# Fitting a nanobody to a cupin domain, swap by swap

The target was a ChrR-like cupin domain-containing protein from Actinomycetes. Its site spanned strands and loops, mixing nonpolar and aromatic side chains with basic and acidic patches.

Target sequence, possibly one domain of the protein: MTDENSDVWVVQVDEVEAVEVAPGIRRRRLSTTEWASGWLYDFAPGAEWPEVDVHEGEERYYVVSGEFVDRGRRLGPGSYVVFAPGSRHQPRTDTGARMLGISILNR

Starting nanobody: QVQLVESGGGLVQAGGSLRLSCAASGISFGIYILAWYRQDPGKQRALVARIYEDLDTEYDDSVKGRFTISRDNAKNTVHLQMNSLKPEDTAVYYCNARHLMGGRQYWGQGTQVTVSS

Backbone model:
Amino acid sequence: MTDENSDVWVVQVDEVEAVEVAPGIRRRRLSTTEWASGWLYDFAPGAEWPEVDVHEGEERYYVVSGEFVDRGRRLGPGSYVVFAPGSRHQPRTDTGARMLGISILNR
Amino acid sequence: QVQLVESGGGLVQAGGSLRLSCAASGISFGIYILAWYRQDPGKQRALVARIYEDLDTEYDDSVKGRFTISRDNAKNTVHLQMNSLKPEDTAVYYCNARHLMGGRQYWGQGTQVTVSS
């Protein structure tokens, strides 16, 4: 989805079709600019990101619902998480969970 | 452990076609954004084509209408169909995979494409 006439982009998250990117993990791509990528993930109960993720740049996510287990922490709704460049994690959920996030590009 | 292997490069006459392929081991392409880059001597790698997990695509203006990127996550491959080749397309082409979460990148070793007039 591209808005060629604006320096402001608006996305209705519920109108973005989710794509299953791994078993039990669905992704919505909300925005991609040269500076950053915005996204939303839904993890089904028991889902785990299939690889250790290594952050090239800063990444942040907000837990919208459910609970993630990440970096040894239980992160419920309202958790705001910041990952520095070079950090590693492999999020999972026992119960199902949704996160909204941003990855900073080209750092 | 992680390995991206390009194939399909070579020498071709102007106006001809090549199909580049990249196969991965050690990662699952489903959680990656995939791309082909080119590199000219003394320059940084430049994006040629990118394909997202939702199959949305981006192309450099110089290749639009001539090149097509595609992916097959079940076979863990990405392809670049290169039609109507020009001498300016001569370069080393690299397969790239960028992790959807975190952005870590992997690169192939490159495959030479040479287009003669």

The structures and outcomes below are computed predictions that have not been checked by experiment.

Initially, the binder's CDR1 loop lay against target Val21 and Trp49 through Glu51, CDR2 faced target Arg27 and Arg29, and CDR3 reached target Tyr41, Trp49 and Asp53. Each variant was made from the baseline, the best design so far, and every swap was in the binder.

## 1. L100T

Binder Leu100, in CDR3, rested against target Val21 and Arg27. Following L100T, predicted binding was greatly reduced. No reliable pose emerged, perhaps because nothing in this version of the binder made up for leucine's nonpolar bulk.

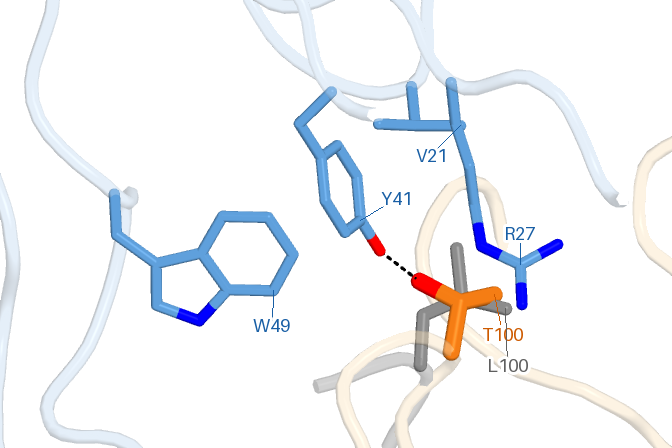
L100T, with the old side chain gray, the new one orange, and target Val21, Arg27, Tyr41 and Trp49 blue. Only one of the repeated predictions is pictured each time, with dashes for its possible hydrogen bonds; some don't hold up in repeat predictions, and the text doesn't count them.

## 2. G26Y

Binder Gly26, in CDR1, had no stable target contact. The modeled complex suggested that G26Y left binding about unchanged. Tyrosine only brushed target Glu51, probably too peripheral to matter, and was not kept.

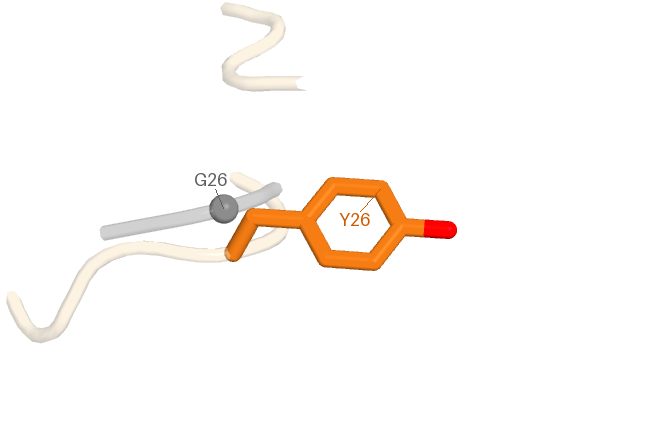
G26Y, with no target residue close enough to draw.

## 3. D54R/G103L

Binder Asp54 formed a salt bridge with target Arg29, while Gly103 in CDR3 grazed target Val54 and Glu56. This variant was predicted to be a much weaker binder than the baseline. Its placement was uncertain. Arginine facing arginine could repel, but the leucine may also have contributed.

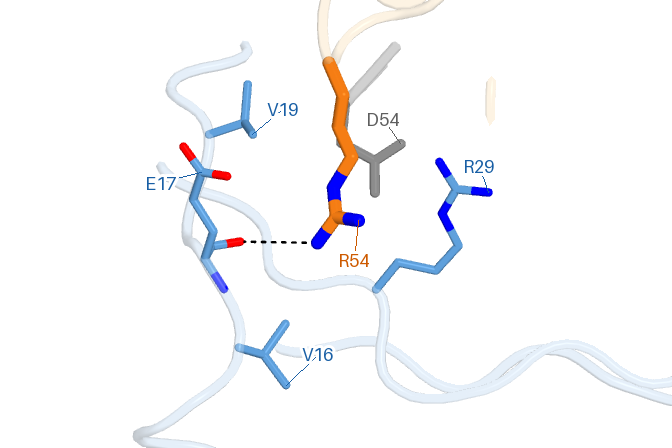
D54R with target Val16, Glu17, Val19 and Arg29.

## 4. G30L/G103K

Binder Gly30 lightly touched target Val21, as binder Gly103 did target Val54 and Glu56. Following G30L/G103K, computed binding fell sharply. The model found no convincing pose. Replacing two flexible glycines may have strained or crowded the loops.

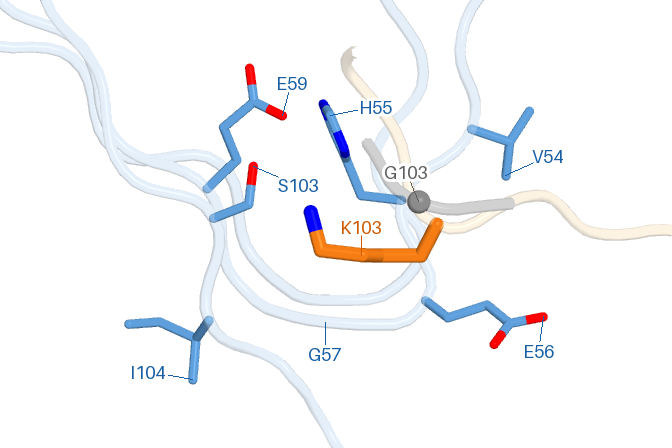
G103K with target Val54, Glu56, Glu59 and Ser103.

## 5. S28T/E53D

Binder Ser28 hydrogen-bonded through its backbone to target Glu51. Binder Glu53 lay against target Val21 and Arg27, forming a salt bridge with the latter. The modeled complex suggested that S28T/E53D tightened binding, and it became the baseline.

The same contacts persisted, so they did not explain the gain. A shorter acid might hold its bridge with less freedom to lose, but neither swap was tested alone.

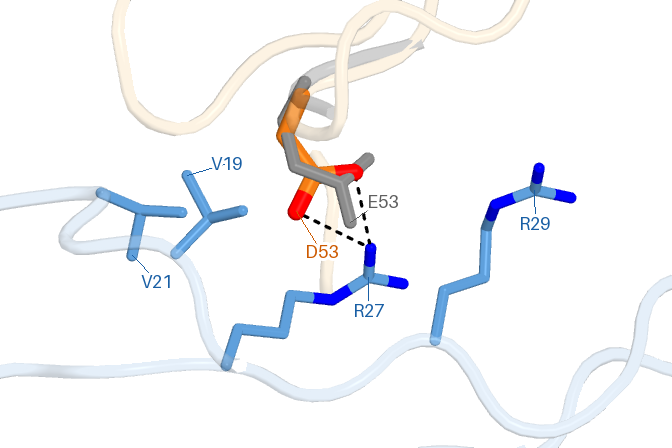
E53D with target Val19, Val21, Arg27 and Arg29.

## 6. H99S

Binder His99, in CDR3, pressed against target Trp49 and Asp53 and hydrogen-bonded to both. The H99S variant was the stronger predicted binder and was carried forward. Serine kept the bond to target Asp53, and binder Thr28 gained contact with target Pro50. A smaller polar residue may have let the loops settle better.

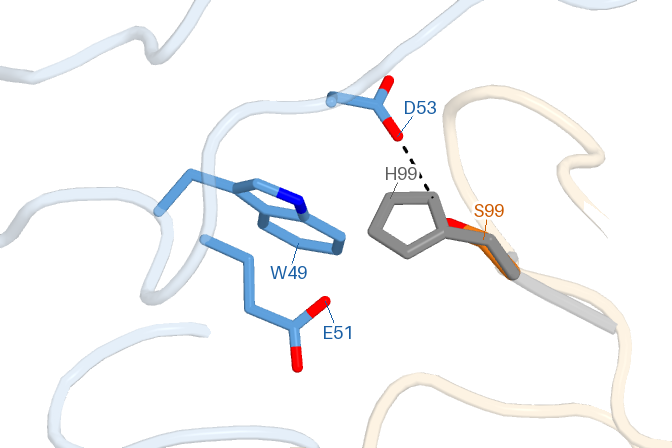
H99S with target Trp49, Glu51 and Asp53.

## 7. R98E

Binder Arg98, originally salt-bridged to target Glu56, by now only skimmed it. Following R98E, predicted binding was essentially unaltered, and the baseline stood. Glutamate found no steady partner, and binder Gln105 lost its backbone hydrogen bond to target Glu56, suggesting that these contacts contributed little.

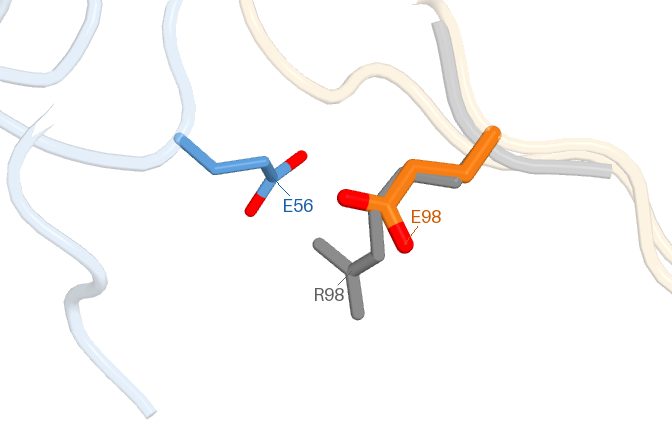
R98E with target Glu56.

## 8. Y52L/R104Q

Binder Tyr52 leaned on target Arg29, while binder Arg104 grazed target Val54 and Glu56. The model suggested that Y52L/R104Q loosened binding considerably.

Leucine still met target Arg29, and glutamine brushed target Val54. Binder Ile27 gained contact with target Glu51, but binder Thr28 lost target Pro50 and binder Gln105 its bond to target Glu56. Leucine may be a poor substitute for a flat ring against arginine, though either swap could be responsible.

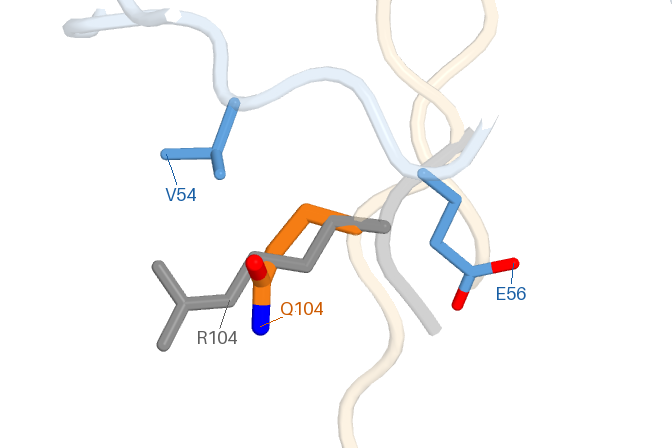
R104Q with target Val54 and Glu56.

## 9. R98E/L100T

Binder Arg98 scarcely reached target Glu56, and binder Leu100 sat against target Val21 and Arg27. The R98E/L100T variant was predicted to bind more strongly and became the baseline.

Glutamate now formed a salt bridge with target Arg107. Threonine stayed against target Arg27 and hydrogen-bonded to target Tyr41. Binder Met101 gained a backbone bond to target Ser103, while binder Gln105 lost its own to target Glu56.

Alone, R98E had been neutral and L100T very damaging, so the pair may have reseated CDR3 together. However, L100T was first tried before S28T, E53D and H99S, which could also have changed its effect.

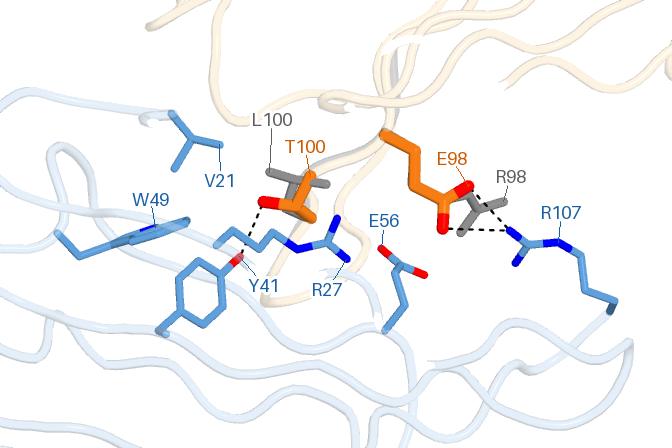
R98E/L100T with target Val21, Arg27, Tyr41, Glu56 and Arg107.

## 10. R50E/Y52D

In CDR2, Arg50 sat near the like-charged target Arg107, and Tyr52 rested on target Arg29. Following R50E/Y52D, modeled binding dropped steeply. No dependable pose remained. Acids might seem suited to these arginines, but losing the aromatic ring or overloading an already acidic loop may have outweighed any attraction.

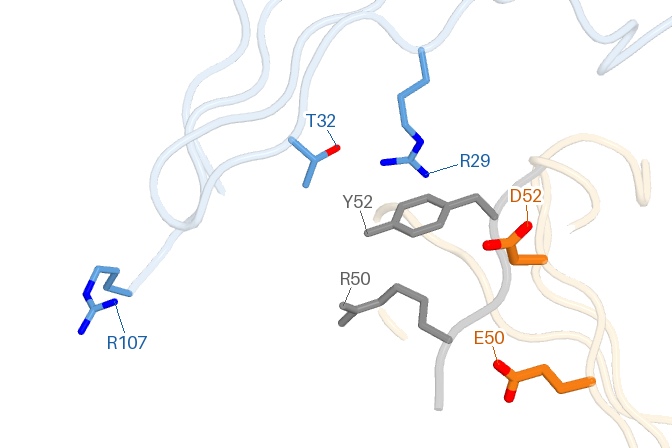
R50E/Y52D with target Arg29, Thr32 and Arg107.

## 11. I31F/G102E

Binder Ile31 nestled among target Val21, Trp49, Pro50 and Glu51. The backbone of binder Gly102 hydrogen-bonded to target Asp53 and Glu56. The modeled complex pointed to far looser binding for I31F/G102E.

The pose shifted. Phenylalanine traded target Glu51 for Ala22, and glutamate bonded to the backbone of target Glu56, with the link to target Asp53 gone. Despite new contacts elsewhere, binder Tyr32 and Tyr52 lost target Glu51 and Arg29, respectively. Added bulk at either position may have displaced the binder.

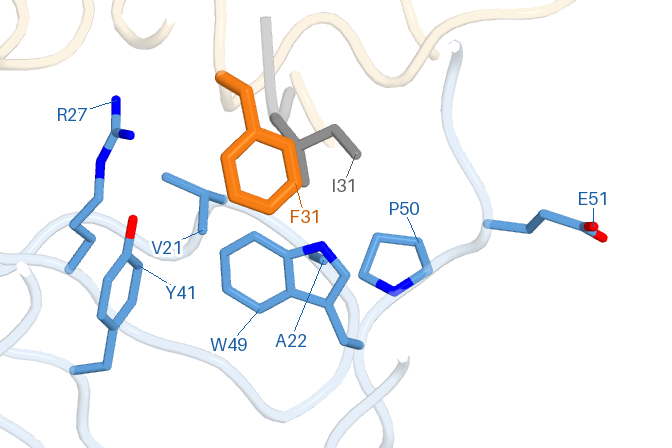
I31F with target Val21, Ala22, Trp49, Pro50 and Glu51.

## 12. G30L

Binder Gly30, in CDR1, made only glancing contact with target Val21. The G30L variant was the weaker predicted binder. Yet leucine settled against that valine, and binder Thr28 added a hydrogen bond to target Glu51. These contacts did not explain the loss; the loop may need glycine's backbone freedom.

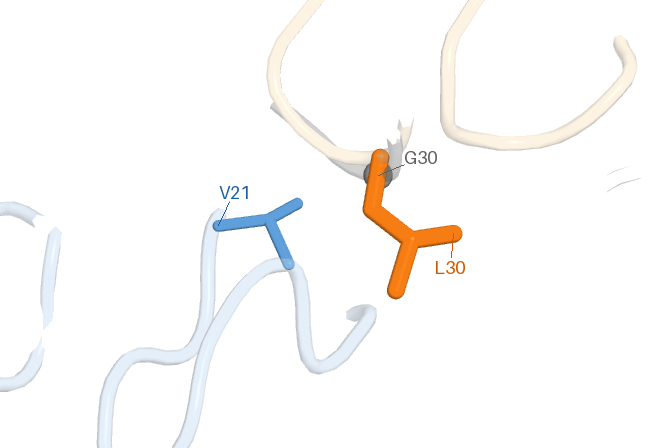
G30L with target Val21.

## 13. R50N

Binder Arg50 remained close to target Arg107. Following R50N, predicted binding was reduced. Asparagine removed the apparent repulsion but made no lasting target contact. The cause was unclear, though arginine may have helped organize the binder's own loops.

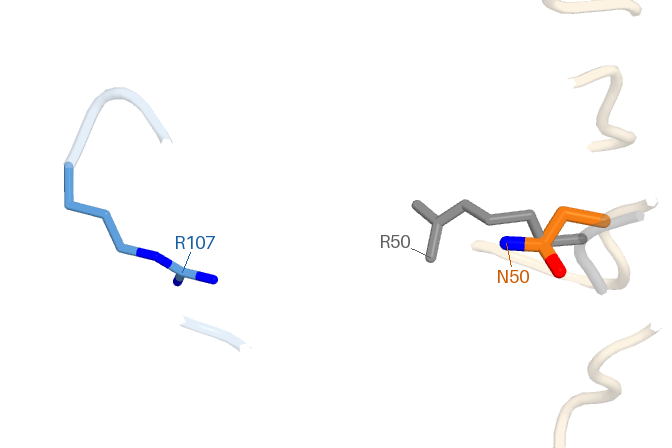
R50N with target Arg107.

## 14. D53R

Binder Asp53 touched target Val21 and salt-bridged to target Arg27. The model suggested that D53R greatly loosened binding. The binder could not be placed reliably, plausibly because an attractive charge pair had become a repulsive one.

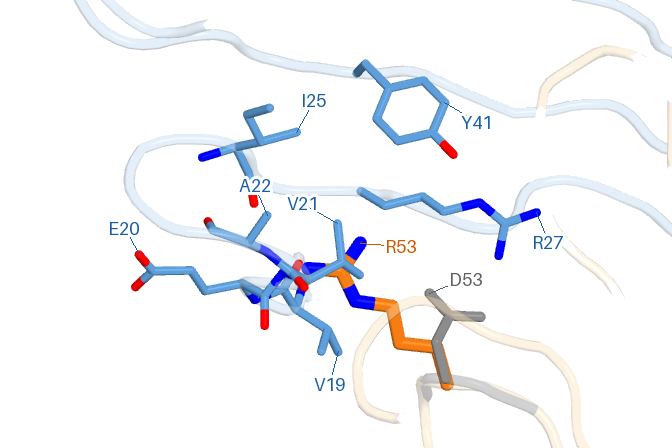
D53R laid onto the earlier design's pose, with target Val19, Val21, Arg27 and Tyr41.

## 15. G103T

Binder Gly103 only skimmed target Val54 and Glu56. The G103T variant was computed to be the stronger binder and became the baseline. Threonine kept those light touches and added others with target Gly57, Ser103, Ile104 and Leu105, while binder Met101 gained contact with target Trp39. A compact, branched side chain may have filled spare room and steadied CDR3.

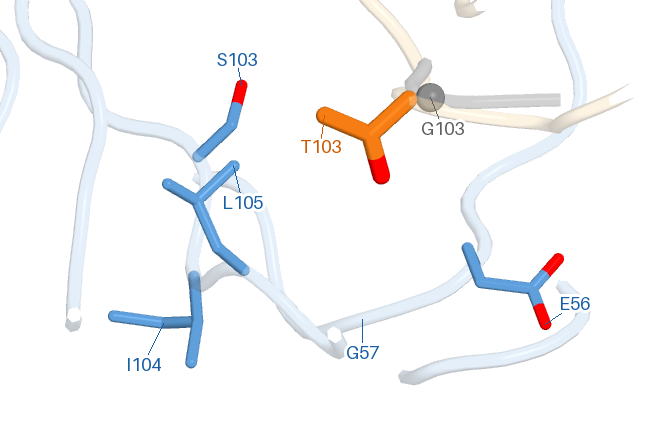
G103T with target Glu56, Gly57, Ser103, Ile104 and Leu105.

## 16. T28K/M101I

Binder Thr28 touched target Pro50 and hydrogen-bonded to target Glu51. Binder Met101 lay among target Trp39, Tyr41, Trp49 and Asp53, its backbone bonded to target Ser103. Following T28K/M101I, predicted binding was severely reduced. No trustworthy pose emerged. Branched isoleucine may not fit where flexible methionine did, though lysine could also have disrupted CDR1.

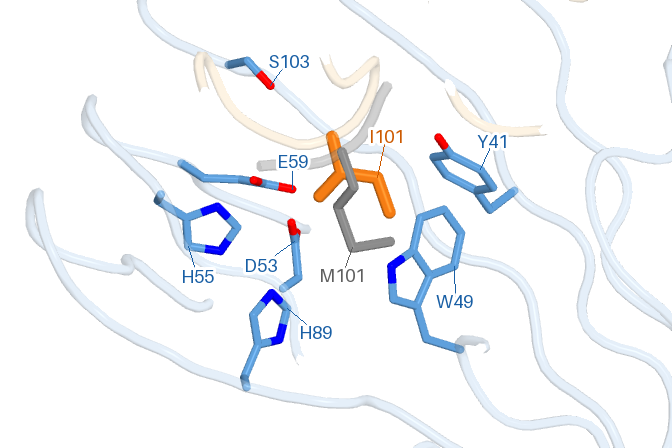
M101I with target Tyr41, Trp49, Asp53 and Ser103.

## 17. D53N/E98Q

Binder Asp53 and Glu98 formed salt bridges with target Arg27 and Arg107, respectively. The modeled complex suggested that swapping both for amides loosened binding. Asparagine still touched target Val21 and hydrogen-bonded to target Arg27, but glutamine had no steady partner. Since the shapes barely changed, charge probably mattered at one or both positions.

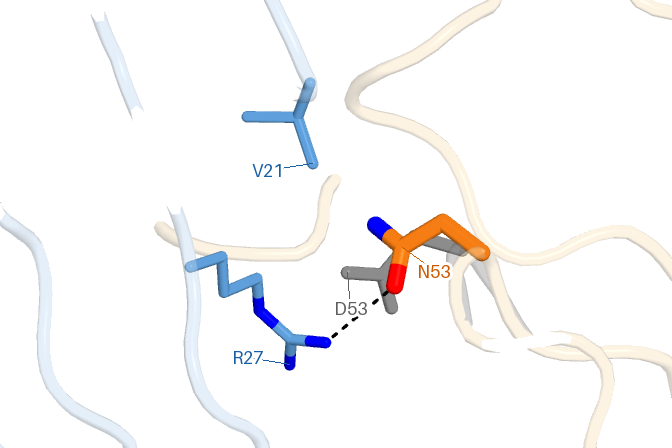
D53N with target Val21 and Arg27.

## 18. I33L/Y52L

Binder Ile33 had no consistent target contact, while binder Tyr52 rested on target Arg29 and Thr32. This variant was predicted to be much the weaker binder.

Binder Leu33 also lacked a partner, and Leu52 merely grazed target Arg27 and Arg29. Binder Asp53 lost its packing against target Arg27, and binder Asp54 its bridge to target Arg29. The tyrosine may have positioned these acids, although I33L could have disturbed the loops from within.

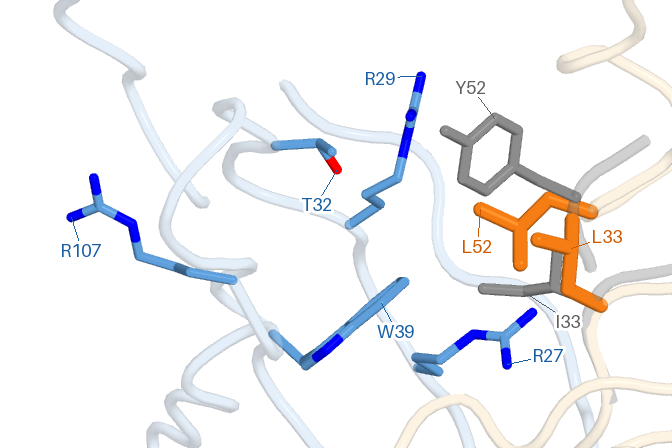
I33L/Y52L with target Arg27, Arg29, Thr32, Trp39 and Arg107.

## The resulting design

The best design carried S28T/E53D/R98E/H99S/L100T/G103T. It was predicted to bind far better than the starting nanobody, with a confidently modeled interface.

Final sequence: QVQLVESGGGLVQAGGSLRLSCAASGITFGIYILAWYRQDPGKQRALVARIYDDLDTEYDDSVKGRFTISRDNAKNTVHLQMNSLKPEDTAVYYCNAESTMGTRQYWGQGTQVTVSS

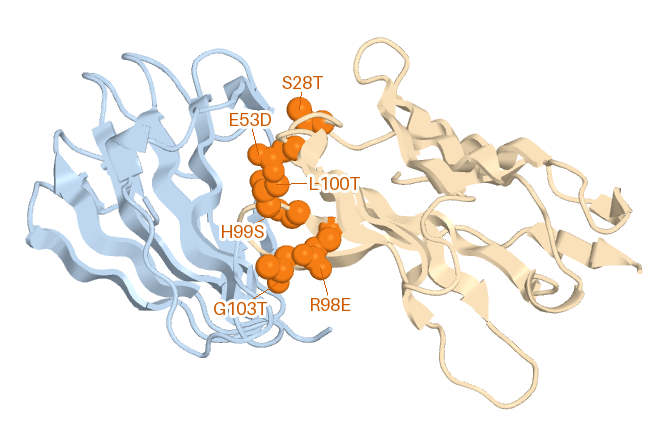
The final complex, with the target pale blue, the binder pale orange and the changed side chains as orange spheres.

## What this target wants

The predictions favored binder acids facing the target's arginines: Asp53 at Arg27, Asp54 and Asp56 at Arg29, and Glu98 at Arg107. They also favored keeping the binder's aromatic Tyr52, although it was never replaced alone.

In CDR3, they favored small polar residues at 99, 100 and 103, with Thr100 succeeding alongside Glu98. These surrounded binder Met101, which reached the target's aromatic cluster, and binder Gly102, whose backbone bonded to the acidic patch. In CDR1, Thr28, nonpolar Ile31 and Tyr32 held the target surface around Pro50 and Glu51.

The predictions argued against arginine at binder position 53, leucine at 30 and asparagine in place of Arg50. Paired swaps also cast doubt on a positive charge at 54, larger residues at 31 or 102, leucine or lysine at 103, and replacing Met101. Neither an extra contact nor the removal of an apparent repulsion guaranteed better predicted binding.